# Designing a minibinder for a Bacillus 3D domain protein

How does a small protein grip a surface made mostly of loops? The target, a 3D domain-containing protein from the Bacillus cereus group, presents a site rich in glycine and exposed backbone, with hydrophobic and charged side chains scattered across it. A binder must fit that surface while compensating for the water it strips from polar groups.

Target sequence: MREAKESARPVMPEKTSSDKSDPPTAKDTSVSKTIMGIGTAYTLNEPGVTGITASGKTIQPGMIAMDRSVPMGTRVRITCDSYPYINGIYTVEDRGGAIKGNIVDIYMTDADRMNDFGRRDIKIEFLN

Starting minibinder, 87 residues: MSEEKRKRIIKEFRETMEDLGYSSANPGKYPPPKFIPDPETYRRDTLTYFAIRKRLEKGEYTATEEELKKLTPEVRELVLKFIKELQ

The predicted pose of the binder on its target:
């Protein structure tokens, strides 16, 4: 289903010795903002589902719902230490009435995995 | 009309429909509007609304009679309102 934690890329070294010019850091070149939030999950296994996201696309693994304040198309890296399977880069394409503030709803194709994931603390890194 | 105004009207249409309950690939987690009697009516409203919205986003500010007949009266009224604002 989802490419869990292994994606490609570790961030650049975040720390430098004093007195050296830095290479780009994650917060300067690849990560513009980091927040802590709550992850939940959803599937398409219910009557009446359309499979069409709020952005008008056919939903695919890697798409998520977030608050309206986050523009559609925004890419984020999500890390869940208690459930590293879902770690990876996601794109905001969907909404939901309960998905406000720092809540992220992660599309999953497998209802058993959705139920196993439940509701968990996550780190959200906004990618530029 | 300016592109900025056009984008603002389409954004308002989208957000109005989201607030009404047409905002997710899975309506079961986010309840449908109270006027919806069953899941198939909700699905038909949603798919028809998205087809019309895509046309509006391309700059074609119309809905066919067939599309309008498929919509619940509540959504039809909103679609017509926003099409008029775009024209």
């Amino acid at each position: 289903m989802r490419e869990a934690k292994e994606s490609a890329r570790p961030v650049m070294p975040e720390k430098t010795s004093s007195d050296k010019s830095d290479p780009p850091t994650a917060k300067d070149t690849s990560v513009s903002k980091t927040i802590m939030g709550i992850g939940t999950a959803y599937t398409l296994n219910e009557p009446g589902v359309t499979g069409i996201t709020a952005s008008g696309k056919t939903i695919q693994p890697g798409m998520i719902a977030m608050d309206r304040s986050v523009p559609m198309g925004t890419r984020v890296r999500i890390t869940c230490d208690s459930y590293p399977y879902i770690n990876g880069i996601y794109t905001v394409e969907d909404r939901g009435g309960a998905i406000k503030g720092n809540i992220v709803d992660i599309y999953m194709t497998d209802a058993d995995r959705m139920n196993d994931f439940g509701r968990r603390d996550i780190k959200i890194e906004f990618l530029n | 009309m300016s592109e900025e105004k056009r984008k603002r009207i389409i954004k308002e249409f989208r957000e109005t429909m989201e607030d009404l309950g047409y905002s997710s690939a899975n309506p079961g987690k986010y309840p449908p509007p109270k006027f919806i009697p069953d899941p198939e009516t909700y699905r038909r409203d949603t798919l028809t609304y998205f087809a019309i919205r895509k046309r509006l986003e391309k700059g074609e500010y119309t809905a066919t009679e067939e599309e309008l007949k498929k919509l619940t009266p509540e959504v039809r009224e909103l679609v017509l309102k926003f099409i008029k604002e775009l024209q």

All structures and binding outcomes here are computed rather than measured. Each trial alters the parent, meaning the best design so far. Residues belong to the binder unless marked as the target's.

## Trial 1

Does binding rise with alanine in place of Pro27 and histidine in place of Phe50?

Prediction: Yes, it rises, and both substitutions carry forward. In the binder's loop, Ala27 keeps proline's contact with target Val49 but not Gly48. In the second helix, His50 rests against target Ile52 as phenylalanine did. Elsewhere, Glu18 gains packing against target Ala54 and Arg95, and Glu15 a backbone hydrogen bond with target Arg68, while Ser23 and Ala25 lose backbone pairings. The first helix may seat better, but neither substitution can be credited alone.

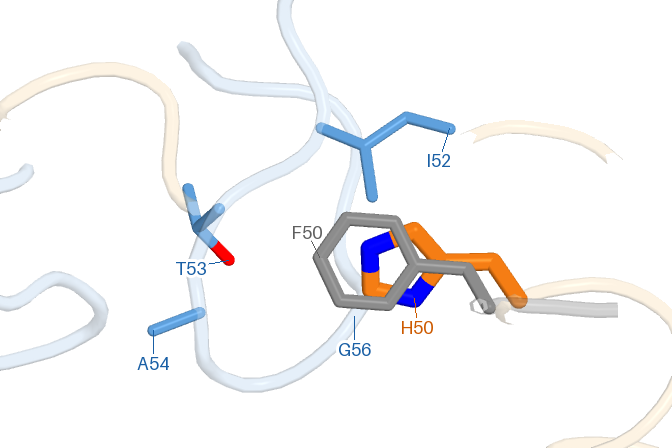
Histidine in place of Phe50 near target Ile52 and Thr53, with the old side chain gray, the new one orange and target residues blue. Here and below, any dashes link polar atoms that lie close in one sampled model; the discussion ignores those that don't recur across predictions.

## Trial 2

Would methionine in place of Asn26, with serine in place of Ala51, count as affinity maturation?

Prediction: No, the pair erodes affinity. Loop residue Asn26 hydrogen-bonds to the backbone of target Gly97. Methionine cannot donate that bond and lies against target Tyr42 instead. The binder shifts, losing the first helix's recent gains. Position 51 makes no lasting contact either way, so methionine is the likelier cause.

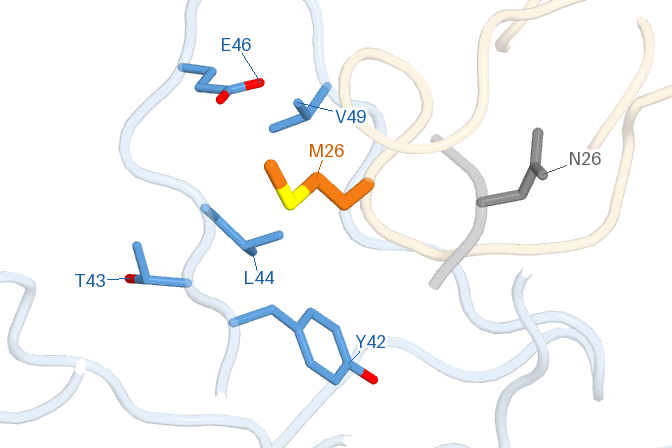
Methionine in place of Asn26 near target Tyr42, Leu44 and Val49.

## Trial 3

Any binding penalty from lysine in place of Glu18 and phenylalanine in place of Tyr30?

Prediction: Yes, a large one. In the parent, Glu18 forms salt bridges from the first helix to target Arg68 and Arg95, and loop residue Tyr30 touches target Ala98. The variant cannot be placed reliably on the target. Repulsion between lysine and the arginines is plausible, though this trial does not isolate it.

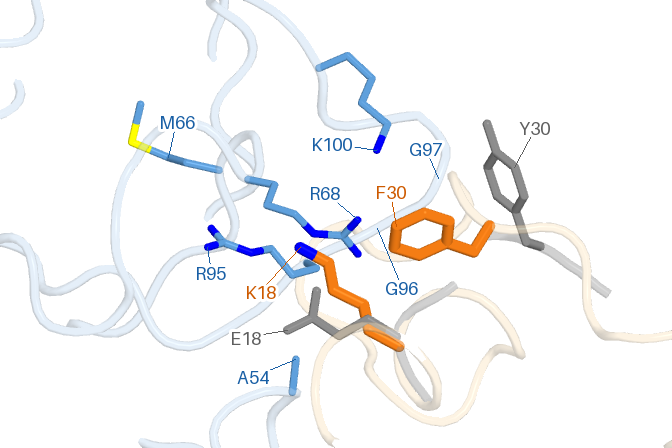
Lysine in place of Glu18 and phenylalanine in place of Tyr30, overlaid on the parent near target Arg68, Arg95 and Gly97.

## Trial 4

How does a variant with glutamate in place of Asp19 and threonine in place of Tyr42 fare against the parent?

Prediction: It fares far worse, with no dependable bound arrangement. The parent's Asp19 pairs with target Arg68, and binder Tyr42, in the second helix, covers target Gly48. Glutamate keeps the charge, so its extra length, the loss of the aromatic ring, or both may be responsible.

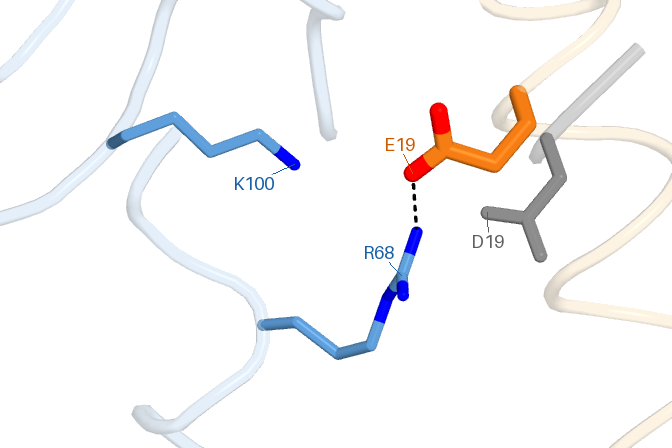
Glutamate in place of Asp19 near target Arg68 and Lys100.

## Trial 5

Does binding rise with methionine in place of Pro39?

Prediction: No, it falls sharply. Pro39, in the second helix, sits against target Pro47, whereas methionine meets target Gly48. Nearby Arg43 loses both its contact with that glycine and its hydrogen bond to the backbone of target Val49. The compact proline ring probably helps align the helix with this loop.

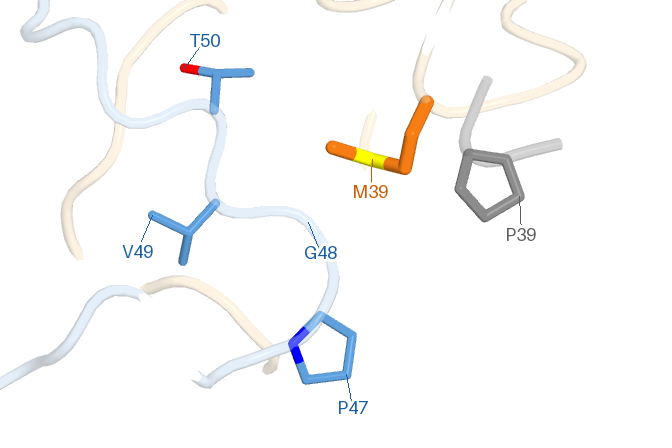
Methionine in place of Pro39 beside target Pro47 through Thr50.

## Trial 6

Would leucine in place of Glu18 and glutamate in place of Arg43 mature affinity?

Prediction: No, they erode it severely, and no convincing complex emerges. Leucine cannot form Glu18's salt bridges. Glutamate is unlikely to stand in for Arg43, which lies along target Gly48 and Thr50 and donates a hydrogen bond to the backbone between them. Either loss could matter.

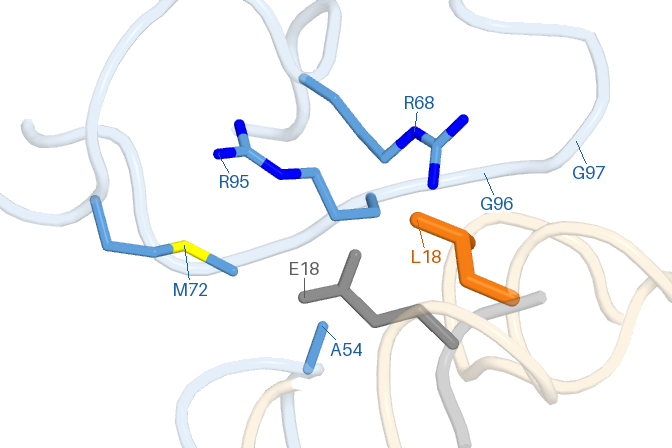
Leucine in place of Glu18 near target Ala54, Arg68 and Arg95.

## Trial 7

Any binding penalty from phenylalanine in place of Tyr30 and alanine in place of Leu47?

Prediction: Yes, a heavy one, leaving the binder's position uncertain. In the parent, Tyr30 meets target Ala98, and Leu47 reaches from the second helix to target Thr50. Phenylalanine drops only a hydroxyl, while alanine removes most of a hydrophobic side chain and may be the costlier substitution.

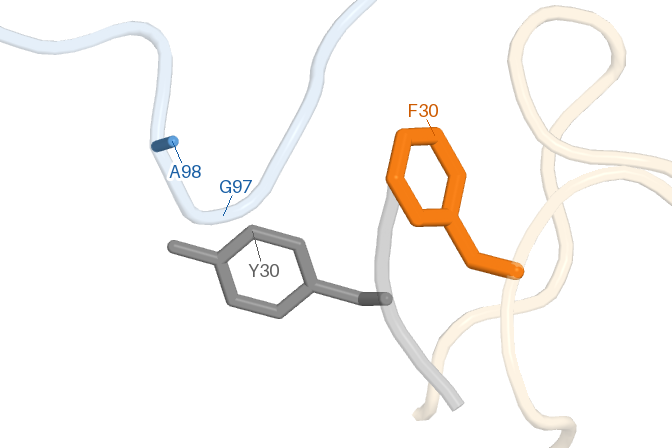
Phenylalanine in place of Tyr30, overlaid on the parent near target Gly97 and Ala98.

## Trial 8

How does tryptophan in place of Ser23 fare compared with the parent?

Prediction: It fares worse. Ser23, on the binder's strand, touches target Ala54 and hydrogen-bonds to the backbone of target Arg95. Tryptophan spreads across target Arg95, Gly96 and Gly97 and bonds to that arginine backbone to backbone. Ala25 gains contacts too, but Glu18 loses its packing and Glu15 its hydrogen bond. The bulky ring may gain surface at the first helix's expense.

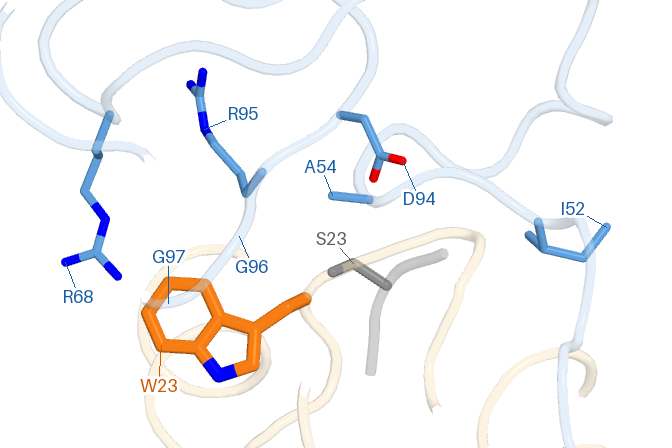
Tryptophan in place of Ser23 near target Ala54, Arg95, Gly96 and Gly97.

## Trial 9

Does binding rise with phenylalanine in place of Tyr30 and leucine in place of Tyr49?

Prediction: No, it falls. Phe30 still touches target Ala98 and adds target Gly97, while position 49 in the second helix has no stable partner on the target before or after. The contacts do not explain the decline. They do show that phenylalanine at position 30 is compatible with a defined complex.

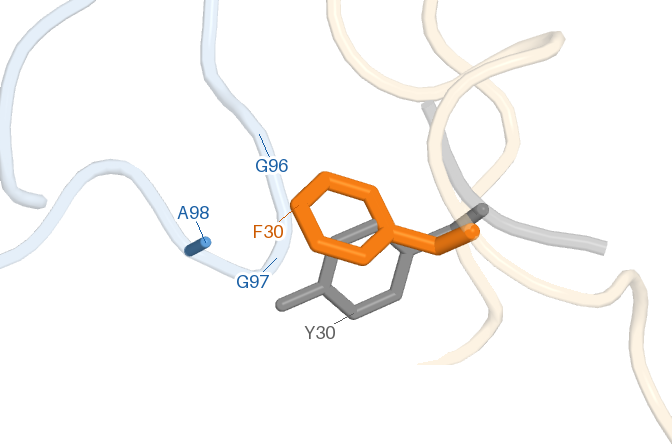
Phenylalanine in place of Tyr30 beside target Gly96, Gly97 and Ala98.

## Trial 10

Would glutamate in place of Tyr22 be an affinity-maturing substitution?

Prediction: No, it erodes affinity greatly, and the binder finds no reliable placement. Tyr22 has no persistent target contact, so direct interactions offer no explanation. Its ring may support the strand from within the binder.

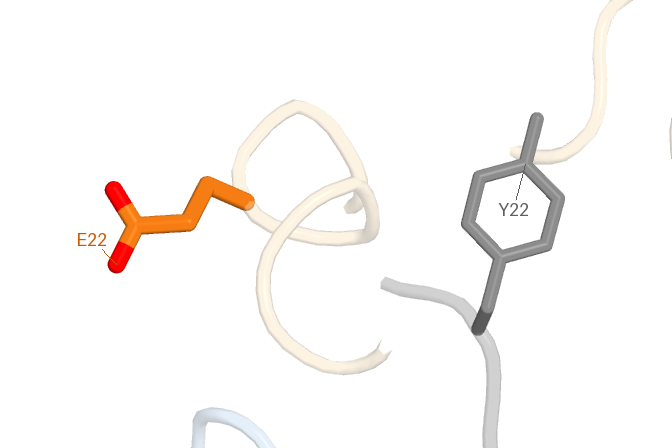
Glutamate in place of Tyr22, overlaid on the parent, with no target residue near enough to draw.

## Trial 11

Any binding penalty from tyrosine in place of Asp19?

Prediction: Yes, a large one, with no well-defined complex. A bulky neutral ring cannot reproduce the salt bridge from Asp19 to target Arg68. Together with trial 4, this suggests that a short acid suits this spot on the first helix.

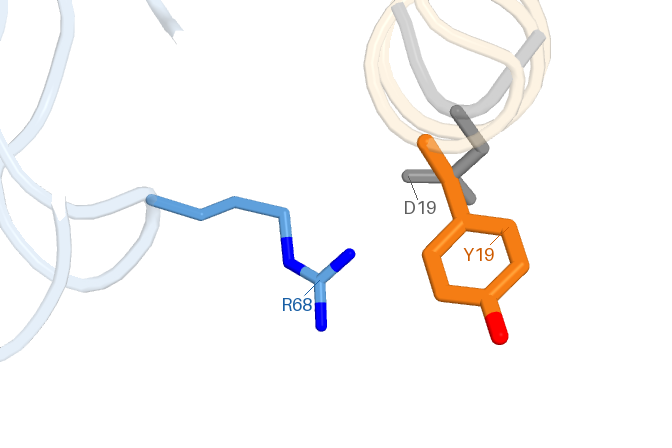
Tyrosine in place of Asp19 beside target Arg68.

## Trial 12

How does the binder fare with arginine in place of Glu15 and proline in place of Ser23?

Prediction: It fares far worse than the parent, and its placement is unresolved. Glu15 lies against target Arg68, where another arginine could be repelled. Proline removes the hydroxyl that Ser23 offers to the backbone of target Arg95 and may distort the strand. These effects cannot be separated here.

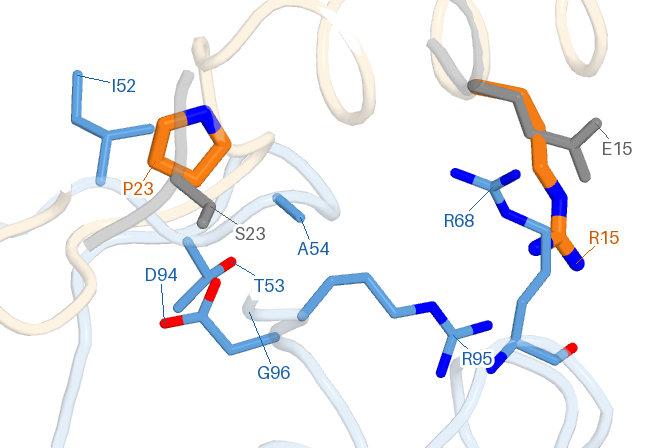
Arginine in place of Glu15 and proline in place of Ser23, overlaid on the parent near target Ala54, Arg68 and Arg95.

## Trial 13

Does binding rise with asparagine in place of Asp45 and phenylalanine in place of Arg53?

Prediction: No, it falls. Both lie in the second helix. Arg53 only grazes target Ser55 and Gly56, and phenylalanine holds no regular contact, nor does either residue at position 45. Among other adjustments, His50 gains target Gly56 while Leu47 loses target Thr50. These mixed changes identify no clear cause.

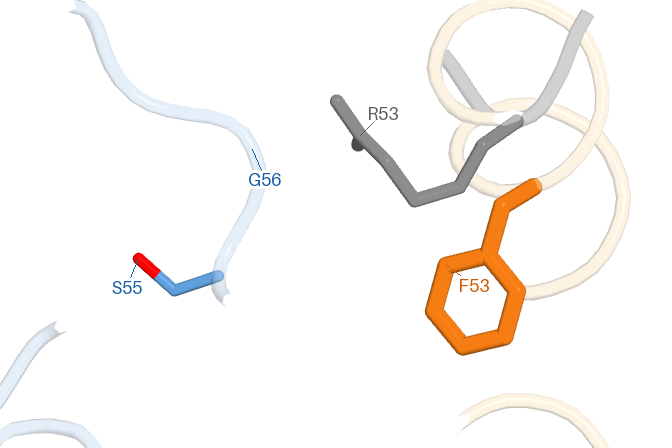
Phenylalanine in place of Arg53 near target Ser55 and Gly56.

## Trial 14

Would alanine in place of Glu15 and glutamine in place of Glu18 mature affinity?

Prediction: No, they erode it severely, leaving no trustworthy binding mode. Both glutamates face target Arg68, and Glu18 also pairs with target Arg95. Glutamine roughly preserves size but removes charge, which points to electrostatics, although the lost packing of Glu15 may contribute.

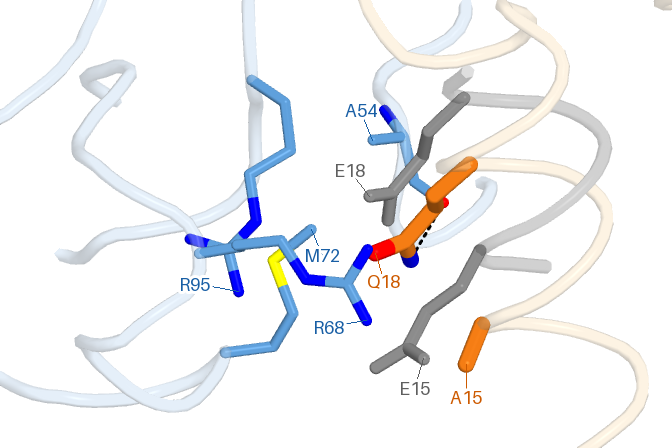
Alanine in place of Glu15 and glutamine in place of Glu18 near target Arg68 and Arg95.

## Trial 15

Any binding penalty from glycine in place of Ile36 and leucine in place of Pro39?

Prediction: Yes, a penalty. Like methionine earlier, Leu39 trades target Pro47 for Gly48, and binder Tyr42 loses its contact with that glycine. New backbone hydrogen bonds at Ser24 apparently do not compensate. Position 36 makes no sustained target contact in either form, though glycine could loosen its loop.

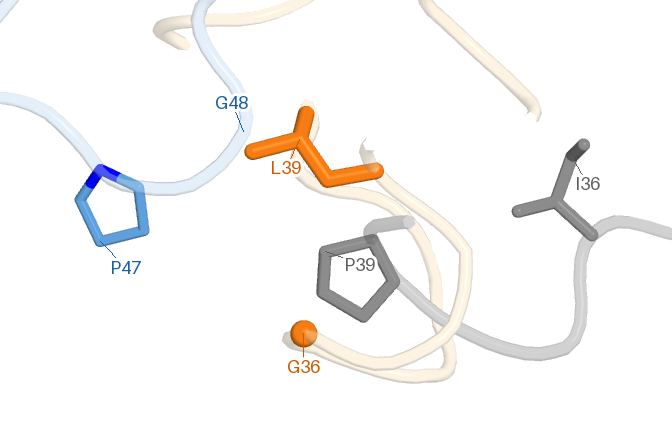
Glycine in place of Ile36 and leucine in place of Pro39, with target Pro47 and Gly48.

## Trial 16

How does tyrosine in place of Glu18 fare against the parent?

Prediction: It fares far worse, with no credible docked structure. Tyrosine cannot make the salt bridges to target Arg68 and Arg95 and may crowd target Ala54. This substitution isolates position 18, supporting the inference that losing its glutamate also hurts in trials 3, 6 and 14.

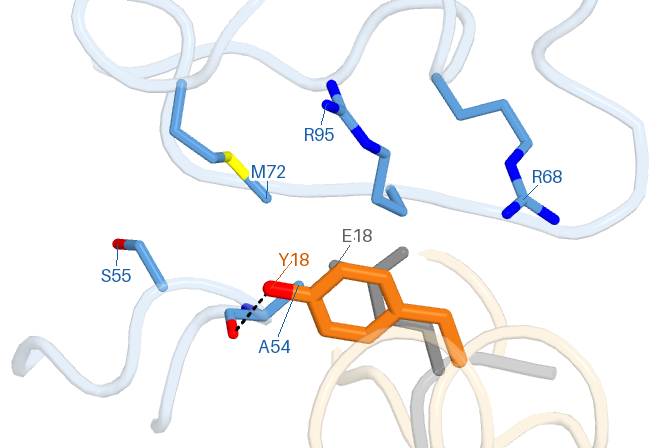
Tyrosine in place of Glu18 near target Ala54, Arg68 and Arg95.

## Trial 17

Does binding rise with threonine in place of Ser24?

Prediction: Yes, it rises, and the substitution is kept. On the strand, Ser24 touches target Gly51 and hydrogen-bonds to the backbone of target Gly51 and Ile52. Threonine retains these interactions and adds packing against target Tyr42 and Val49. Its extra methyl group probably fills a small hydrophobic space without displacing the hydroxyl.

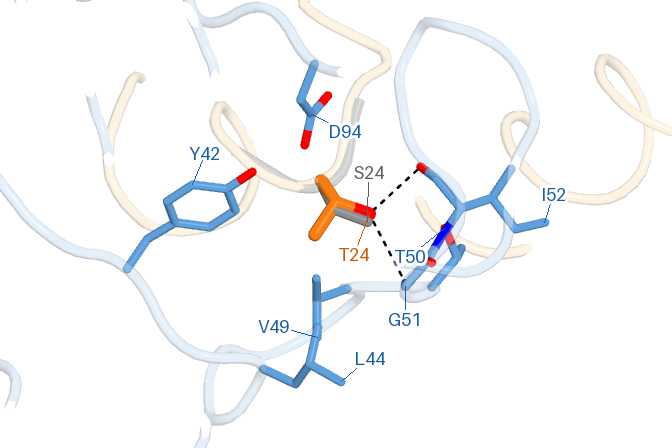
Threonine in place of Ser24 among target Tyr42, Val49, Gly51 and Ile52.

## The resulting design

The best design carries threonine in place of Ser24, alanine in place of Pro27 and histidine in place of Phe50. It is predicted to bind far better than the starting design, with a confidently modelled interface.

Final sequence: MSEEKRKRIIKEFRETMEDLGYSTANAGKYPPPKFIPDPETYRRDTLTYHAIRKRLEKGEYTATEEELKKLTPEVRELVLKFIKELQ

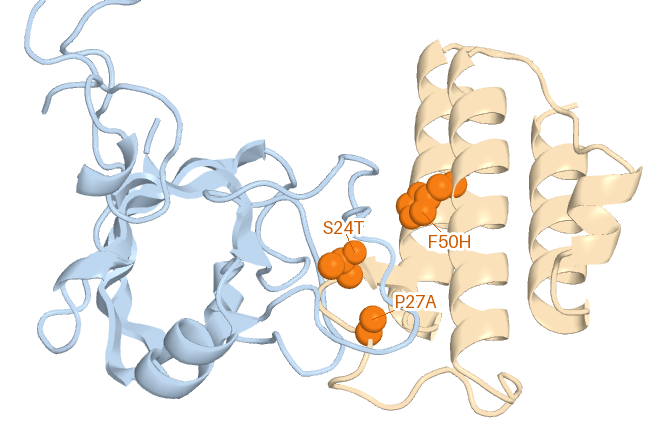
The whole final complex, with the target pale blue, the binder pale orange and the substituted side chains as orange spheres.

## What does this target want from a binder?

The predictions favor an acidic first helix facing the target's arginines: Glu18 bridging target Arg68 and Arg95, with Asp19 and Glu15 also beside target Arg68. The evidence is firmest for Glu18 and Asp19, each of which is tested alone.

Along the strand, they favor small hydroxyl-bearing side chains that bond to exposed target backbone, namely Ser23 and Thr24, the latter adding close hydrophobic packing. In the following loop, Asn26 bonds to target backbone, and Lys29, untested here, pairs with target Asp105.

On the second helix, they favor compact Pro39 against target Pro47, with binder Tyr42, Arg43, Thr46 and Leu47 covering target Gly48 through Thr50. Ala27 and His50 are supported only as a pair.

The predictions argue against neutralizing or reversing the acids, adding bulk at positions 23 or 39, and assuming that a residue without target contacts, such as Tyr22, is free to change. They favor extra packing where it leaves existing hydrogen bonds and salt bridges intact.